The starting design is a nanobody that lies against the strands and loops of an MmcQ/YjbR family DNA-binding protein from Pantoea.

Target sequence: MTKTVTAILPGDVVQVINVDDKDDQANFRGDNGAVLSLPIVPYDVDGQQHHISIYSDDIPDERIKEAIRTGR

Starting nanobody, numbered sequentially rather than by an antibody scheme: QVQLQESGGGLVQAGGSLRLSCVASGRTISNDLMVWFRQAPGKERKFVAAIQVGGTLYAESVKGRFTISRDNAKNTVHLQMNSLKPEDTAVYYCHSADFRSRRSYWGKGTQVTVSS

Predicted starting complex, target first:
């Protein structure tokens, strides 16, 4: 079973990935194959739960919602 | 009280080098995602480089010229900036993301000015 995670990486780069339902971290390749690991947390939009991985707690709520809705 | 203090900025001619430091106090940053941002006058803050255990990431405009590194013994992150260009002129900010507490911290910034 998988879940969809919307990630916002440094540089305001949005990725949408599918991971195992039991995963609590999402992994992203950086330069030279290095891996960045961000926690997967629940995020509610209009009563529907989503999963996000964001690089900073200072990302505005409106930006997070836009990333979920558009994938970018 | 958590504080991030940037240093190492200044005036340098194009083609020159600077090394920025971000020293943290009040918490250990060795497991944080540490990010350098920069902000030119009248512009949005832009990503420069990030470091976490296991990886680094660079903005396309700085790849090959800038290197982010961490000295855990000194609770410090560095940004080595080589082959500087006038467009690198900005205030450079250090940012720490603490995912366990879900808190983020910002330094006050250090000015980098690159003259042609």
């Amino acid at each position: 079973m998988t879940k969809t995670v919307t990630a916002i990486l440094p540089g305001d780069v949005v990725q949408v990935i599918n991971v195992d339902d039991k995963d609590d971290q999402a992994n992203f390749r950086g330069d030279n194959g290095a891996v960045l690991s961000l926690p997967i947390v629940p995020y509610d939009v209009d009563g529907q739960q989503h999963h996000i991985s964001i690089y900073s707690d200072d990302i505005p709520d409106e930006r997070i919602k836009e990333a979920i809705r558009t994938g970018r | 009280q958590v504080q991030l203090q940037e240093s190492g900025g200044g005036l340098v001619q194009a083609g020159g080098s600077l090394r920025l430091s971000c020293v943290a106090s009040g918490r250990t940053i060795s497991n944080d995602l540490m990010v350098w941002f920069r902000q030119a006058p009248g512009k949005e803050r832009k990503f420069v480089a990030a470091i976490q255990v296991g990886g680094t990431l660079y903005a396309e405009s700085v790849k090959g010229r800038f290197t982010i590194s961490r000295d855990n013994a000194k609770n410090t992150v560095h940004l080595q900036m080589n082959s500087l260009k006038p467009e690198d002129t900005a205030v450079y900010y250090c940012h720490s993301a603490d995912f366990r507490s879900r808190r983020s911290y910002w330094g006050k910034g250090t000015q980098v000015t690159v003259s042609s």

CDR2 runs along the target from Asp31 to Ser37, while CDR3 reaches from target Leu38 and Pro39 to the loop spanning Tyr55 to Asp58. Framework side chains help to cover the target's Pro10 and Tyr55. All structures and binding outcomes here are computed, and none has been tested by experiment. Each variant is compared with the baseline, the best design up to that point.

The first mutation, A97S, changes a CDR3 alanine that only grazes target Tyr55. It appears beneficial to predicted binding and enters the baseline. The serine hydrogen-bonds to the backbone of Tyr55, although binder His95 stops packing on target Ser56. A hydroxyl probably suits the site because it reaches a polar partner with little added bulk.

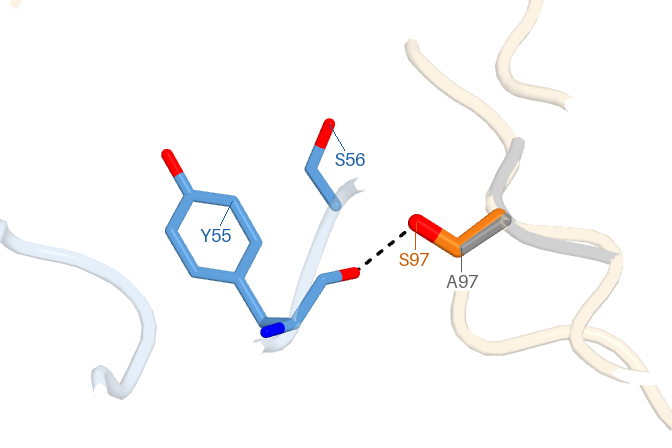
A97S beside target Tyr55 and Ser56, with the old side chain gray, the new one orange and target residues blue. Here and below, any dashes link polar atoms that lie close in one sampled model; the text follows the consensus of the predictions, so the two can differ.

Q52K replaces a CDR2 glutamine that packs on target Ser37 and hydrogen-bonds to its backbone. The model suggests that this leaves affinity far lower than before, and the glutamine stays. No reliable pose emerges, so the cause is uncertain, but a positive charge may be hard to accommodate against this strand.

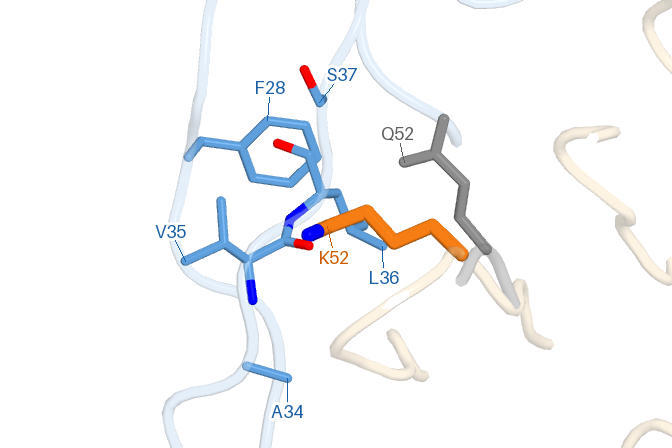
Q52K, overlaid on the earlier pose, near target Val35, Leu36 and Ser37.

L57P alters a CDR2 leucine resting on target Pro10 and Leu36. Here the model expects binding to fall steeply, and the mutation is dropped. The variant cannot be placed with confidence. Proline plausibly removes hydrophobic cover while constraining the backbone between two residues that bond to target Asp31.

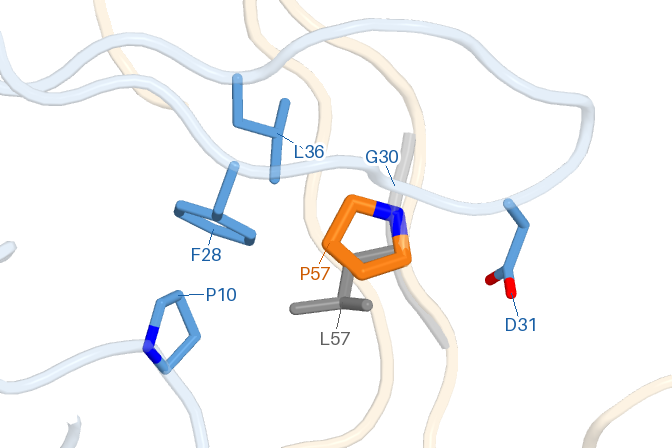
L57P, overlaid on the earlier pose, near target Pro10, Asp31 and Leu36.

G54V adds a side chain to a CDR2 glycine that, in the baseline, brushes target Ala34 and Val35. For this variant, predicted binding improves, and the valine is kept. Its backbone hydrogen-bonds to target Asn32, and binder Thr56 gains a bond to the same residue. Since valine is less flexible than glycine, it may help by settling the loop's shape.

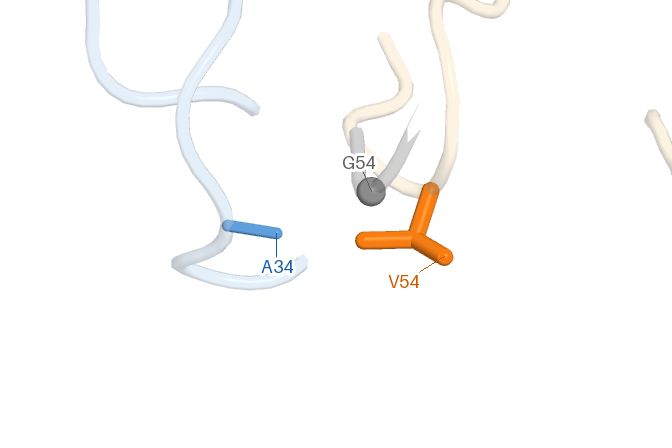
G54V beside target Ala34.

T56A and F99Y come together. Binder Thr56 bonds to target Asp31 and Asn32, and Phe99 in CDR3 packs on target Leu38, Pro39 and Tyr55. The pair appears detrimental to modelled binding and is set aside. Ala56 keeps only a backbone bond to Asn32, while Tyr99 merely skims target Gln25, Ser37 and Pro39. Other contacts shift in both loops, and either mutation could be responsible.

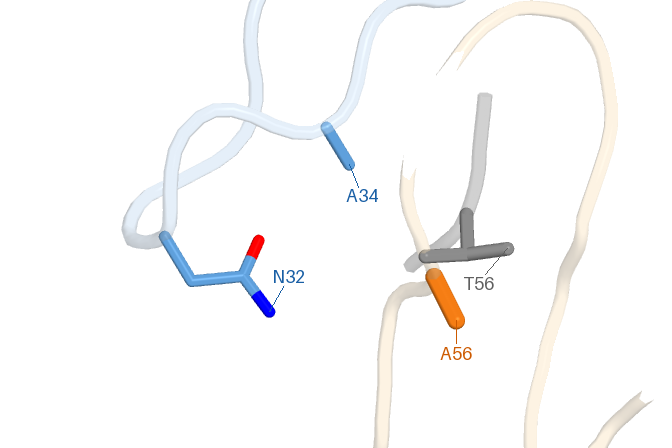
T56A beside target Asn32 and Ala34.

T56S trims a methyl group from the same threonine, which packs on target Asn32 as well as bonding to it. The model suggests that affinity stays about where it was, so the baseline is unchanged. Serine loses the packing and the side-chain bond but keeps the backbone bonds to Asp31 and Asn32, which are probably this position's main contribution.

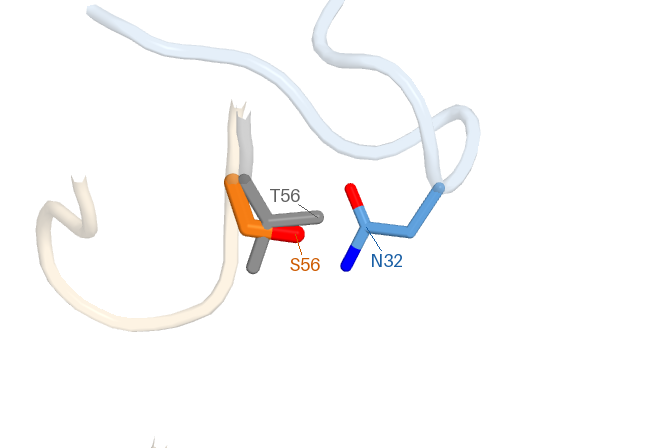
T56S beside target Asn32.

V35Y enlarges a CDR1 valine in light contact with target Tyr55. The model expects binding to fall sharply, and the valine remains. No dependable pose is found. Binder Leu33 and Phe37 already pack on Tyr55, so there may be no room for another ring.

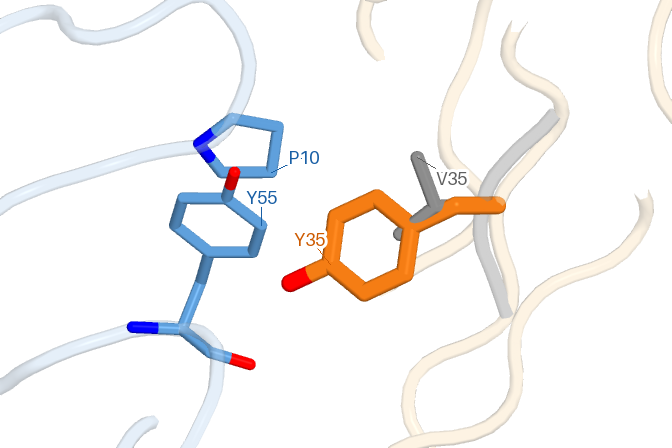
V35Y, overlaid on the earlier pose, near target Pro10 and Tyr55.

S97V exchanges the CDR3 serine that bonds to the backbone of target Tyr55. In this variant, predicted binding deteriorates, and the serine is retained. Valine packs on target Ser56 but cannot make the hydrogen bond, and binder Phe99 slips off Tyr55 toward Gln25 and Ser37. As serine also outperforms alanine, the hydroxyl seems to matter more than nonpolar bulk.

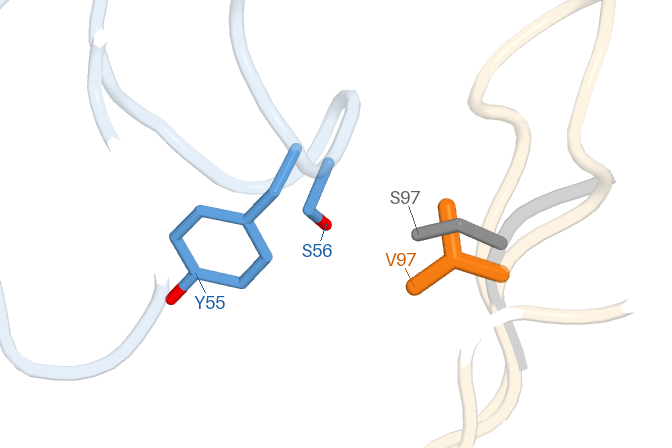
S97V beside target Tyr55 and Ser56.

G55A and S104T change both loops. Binder Gly55 lies loosely against target Asn32 and Ala34 through Leu36, while Ser104 bonds to target Ser56 and the backbone of Asp57. The combination appears beneficial to computed binding, and both mutations join the baseline. Ala55 packs on Ala34, Val35 and Leu36, and Thr104 trades the serine's bonds for packing on Asp57 and Asp58 and a bond to Asp58. Binder Thr56 loses its side-chain contacts with Asn32. Each added methyl may improve the fit, but their effects cannot be separated.

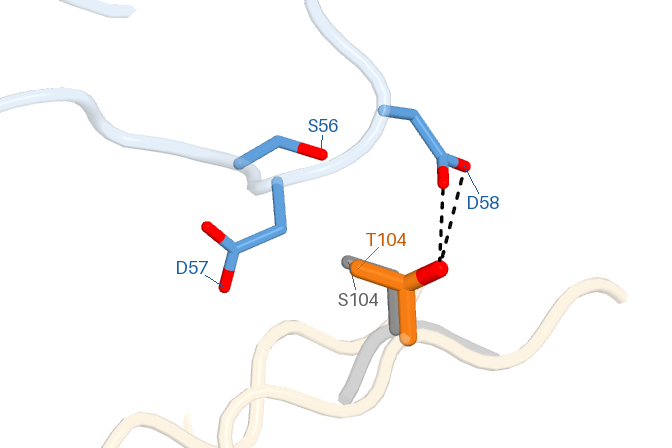
S104T beside target Ser56, Asp57 and Asp58.

L33E and L57D put acids in place of two binder leucines, the first packed on target Tyr55 and the second on Pro10, Gly30 and Leu36. The model suggests that they leave affinity much lower, and neither is adopted. There is no trustworthy pose to inspect. Burying carboxylates against largely nonpolar surfaces is likely costly, especially on an acidic target.

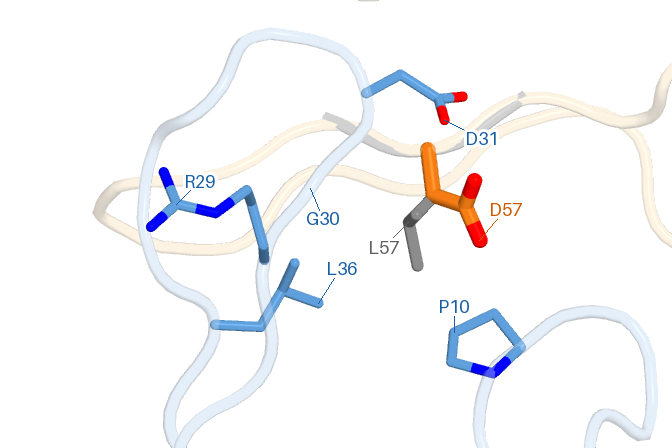
L57D, overlaid on the earlier pose, near target Pro10, Gly30, Asp31 and Leu36.

F99Y is next paired with R102H, also in CDR3. Phe99 covers target Leu38, Pro39 and Tyr55, whereas Arg102 only grazes Val41 and Asp57. The model expects binding to fall a long way, and the baseline stands. His102 packs on target Val41, Ile54 and Asp57 and gains a backbone bond to Asp57. Tyr99, however, gives up the phenylalanine's packing for a backbone bond to target Gln25, and Thr104 loses Asp58. Both Tyr99 variants lose that packing, which casts suspicion on the added hydroxyl without isolating it.

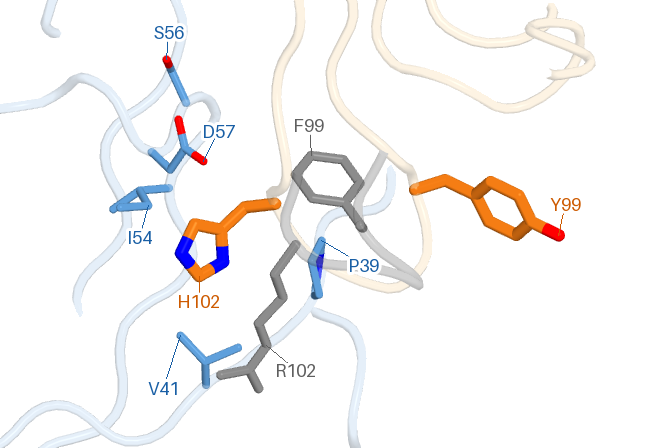
F99Y and R102H near target Pro39, Val41, Ile54 and Asp57, with the old binder overlaid on the new pose.

Y58L replaces a CDR2 tyrosine that packs on target Asp31 and bonds to it through its own backbone. For this variant, modelled binding persists essentially unchanged, and the tyrosine stays. Leucine keeps the bond without the packing, suggesting that the ring contributes little.

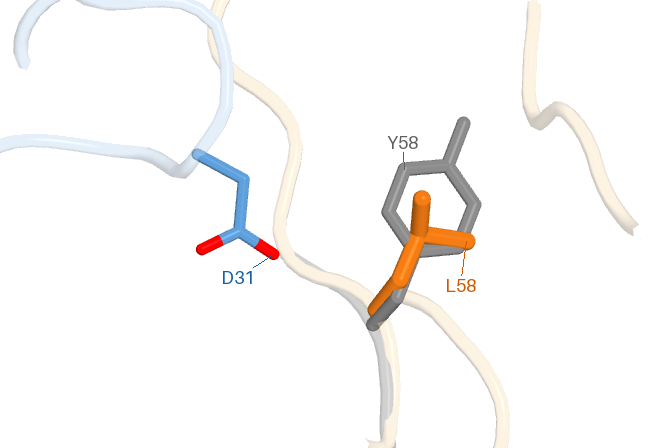
Y58L beside target Asp31.

L33R and Y58S alter the leucine on target Tyr55 and the tyrosine on target Asp31. Together they appear severely detrimental to predicted binding and are discarded. The model finds no convincing pose. Given that position 58 can do without its ring, a charge at position 33 is the likelier cause, though serine is untested alone.

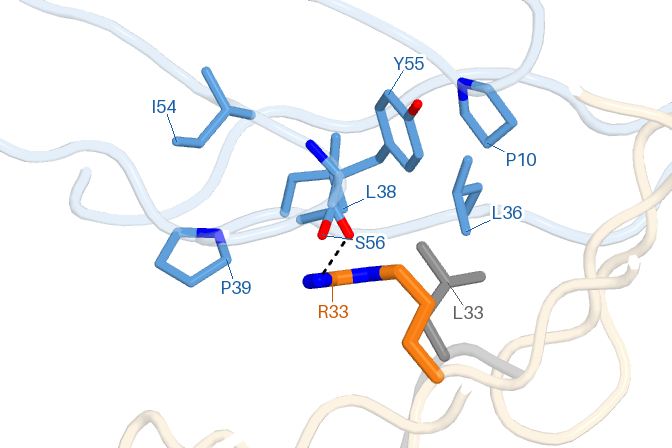
L33R among target Pro10, Leu36, Leu38 and Tyr55.

Q52L revisits the glutamine that bonds to the backbone of target Ser37. The model suggests that affinity remains about level, so the mutation is not carried forward. Leucine packs on target Leu36 instead, with small contact shifts elsewhere. The hydrogen bond thus seems replaceable, and lysine's earlier result more likely reflects its charge or length.

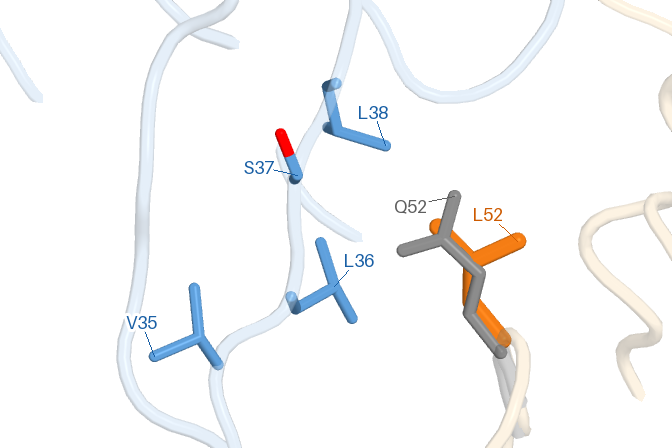
Q52L beside target Val35, Leu36, Ser37 and Leu38.

T56I and S97E change the threonine whose backbone holds target Asp31 and Asn32 and the serine bonded to target Tyr55. The model expects binding to fall heavily, and both are left behind. Ile56 preserves the backbone bonds and packs on Asn32. Glu97 makes only glancing contact with Tyr55 and Ser56, and binder Phe99 again leaves Tyr55. The glutamate is the stronger suspect, since it forfeits the serine's bond and brings negative charge toward an acidic loop.

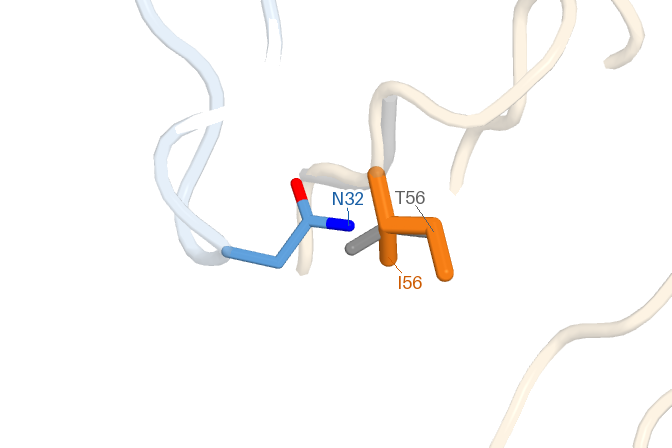
T56I beside target Asn32.

A55S and Y58F add one hydroxyl to CDR2 and remove another. Ala55 packs on target Ala34, Val35 and Leu36, and Tyr58 lies on target Asp31. For this variant, predicted binding holds roughly steady, and the baseline is retained. Ser55 gains a bond to the backbone of Ala34 but loses Val35, while Phe58 keeps only its backbone bond to Asp31. The changes may be individually minor or may offset each other.

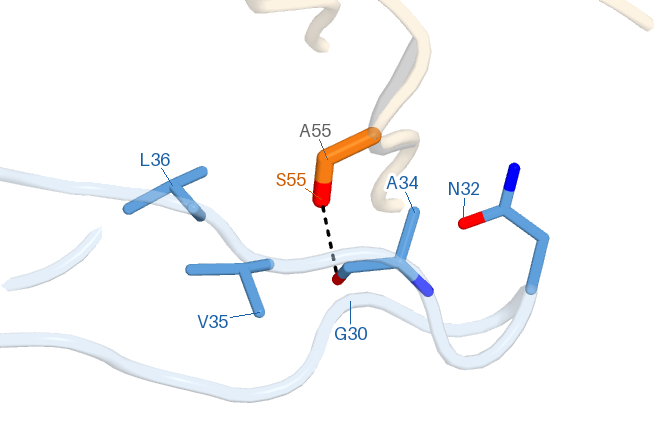
A55S beside target Ala34, Val35 and Leu36.

The best design overall carries G54V, G55A, A97S and S104T. Its interface is modelled with confidence, and its predicted binding is far better than that of the starting nanobody.

Final sequence: QVQLQESGGGLVQAGGSLRLSCVASGRTISNDLMVWFRQAPGKERKFVAAIQVVATLYAESVKGRFTISRDNAKNTVHLQMNSLKPEDTAVYYCHSSDFRSRRTYWGKGTQVTVSS

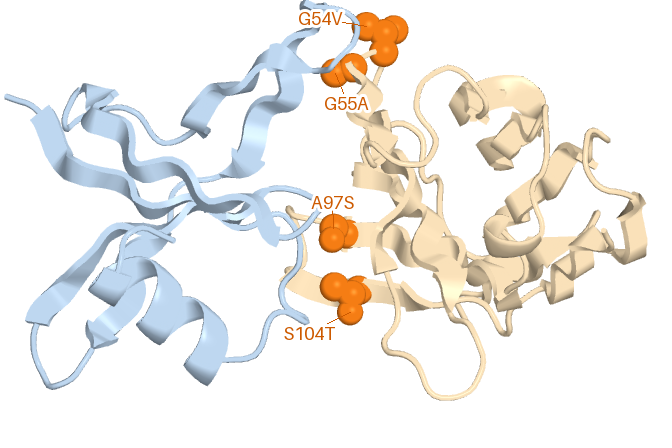
The final complex, with the target pale blue, the binder pale orange and side chains that differ from the start as orange spheres.

The predictions favor a binder that covers this target's nonpolar surfaces with hydrophobic side chains: Leu33, Phe37 and Phe99 around target Tyr55, and Phe47, Ala50 and Leu57 around target Pro10. CDR2 holds target Asp31 and Asn32 largely through its backbone, aided by a salt bridge from framework Lys63 to Asp31. Valine is preferred to glycine at binder position 54, and a small side chain suits 55. There is latitude for glutamine or leucine at 52, threonine or serine at 56, and tyrosine, phenylalanine or leucine at 58. The target's loop from Tyr55 to Asp58 is best met by hydrogen bonds, from a compact Ser97 together with His95, Thr104 and Trp106.

The predictions argue against lysine at binder position 52, proline at 57, tyrosine at 35 and valine at 97. On the weaker evidence of paired mutations, they also discourage charges at 33, 57 and 97 and tyrosine at 99.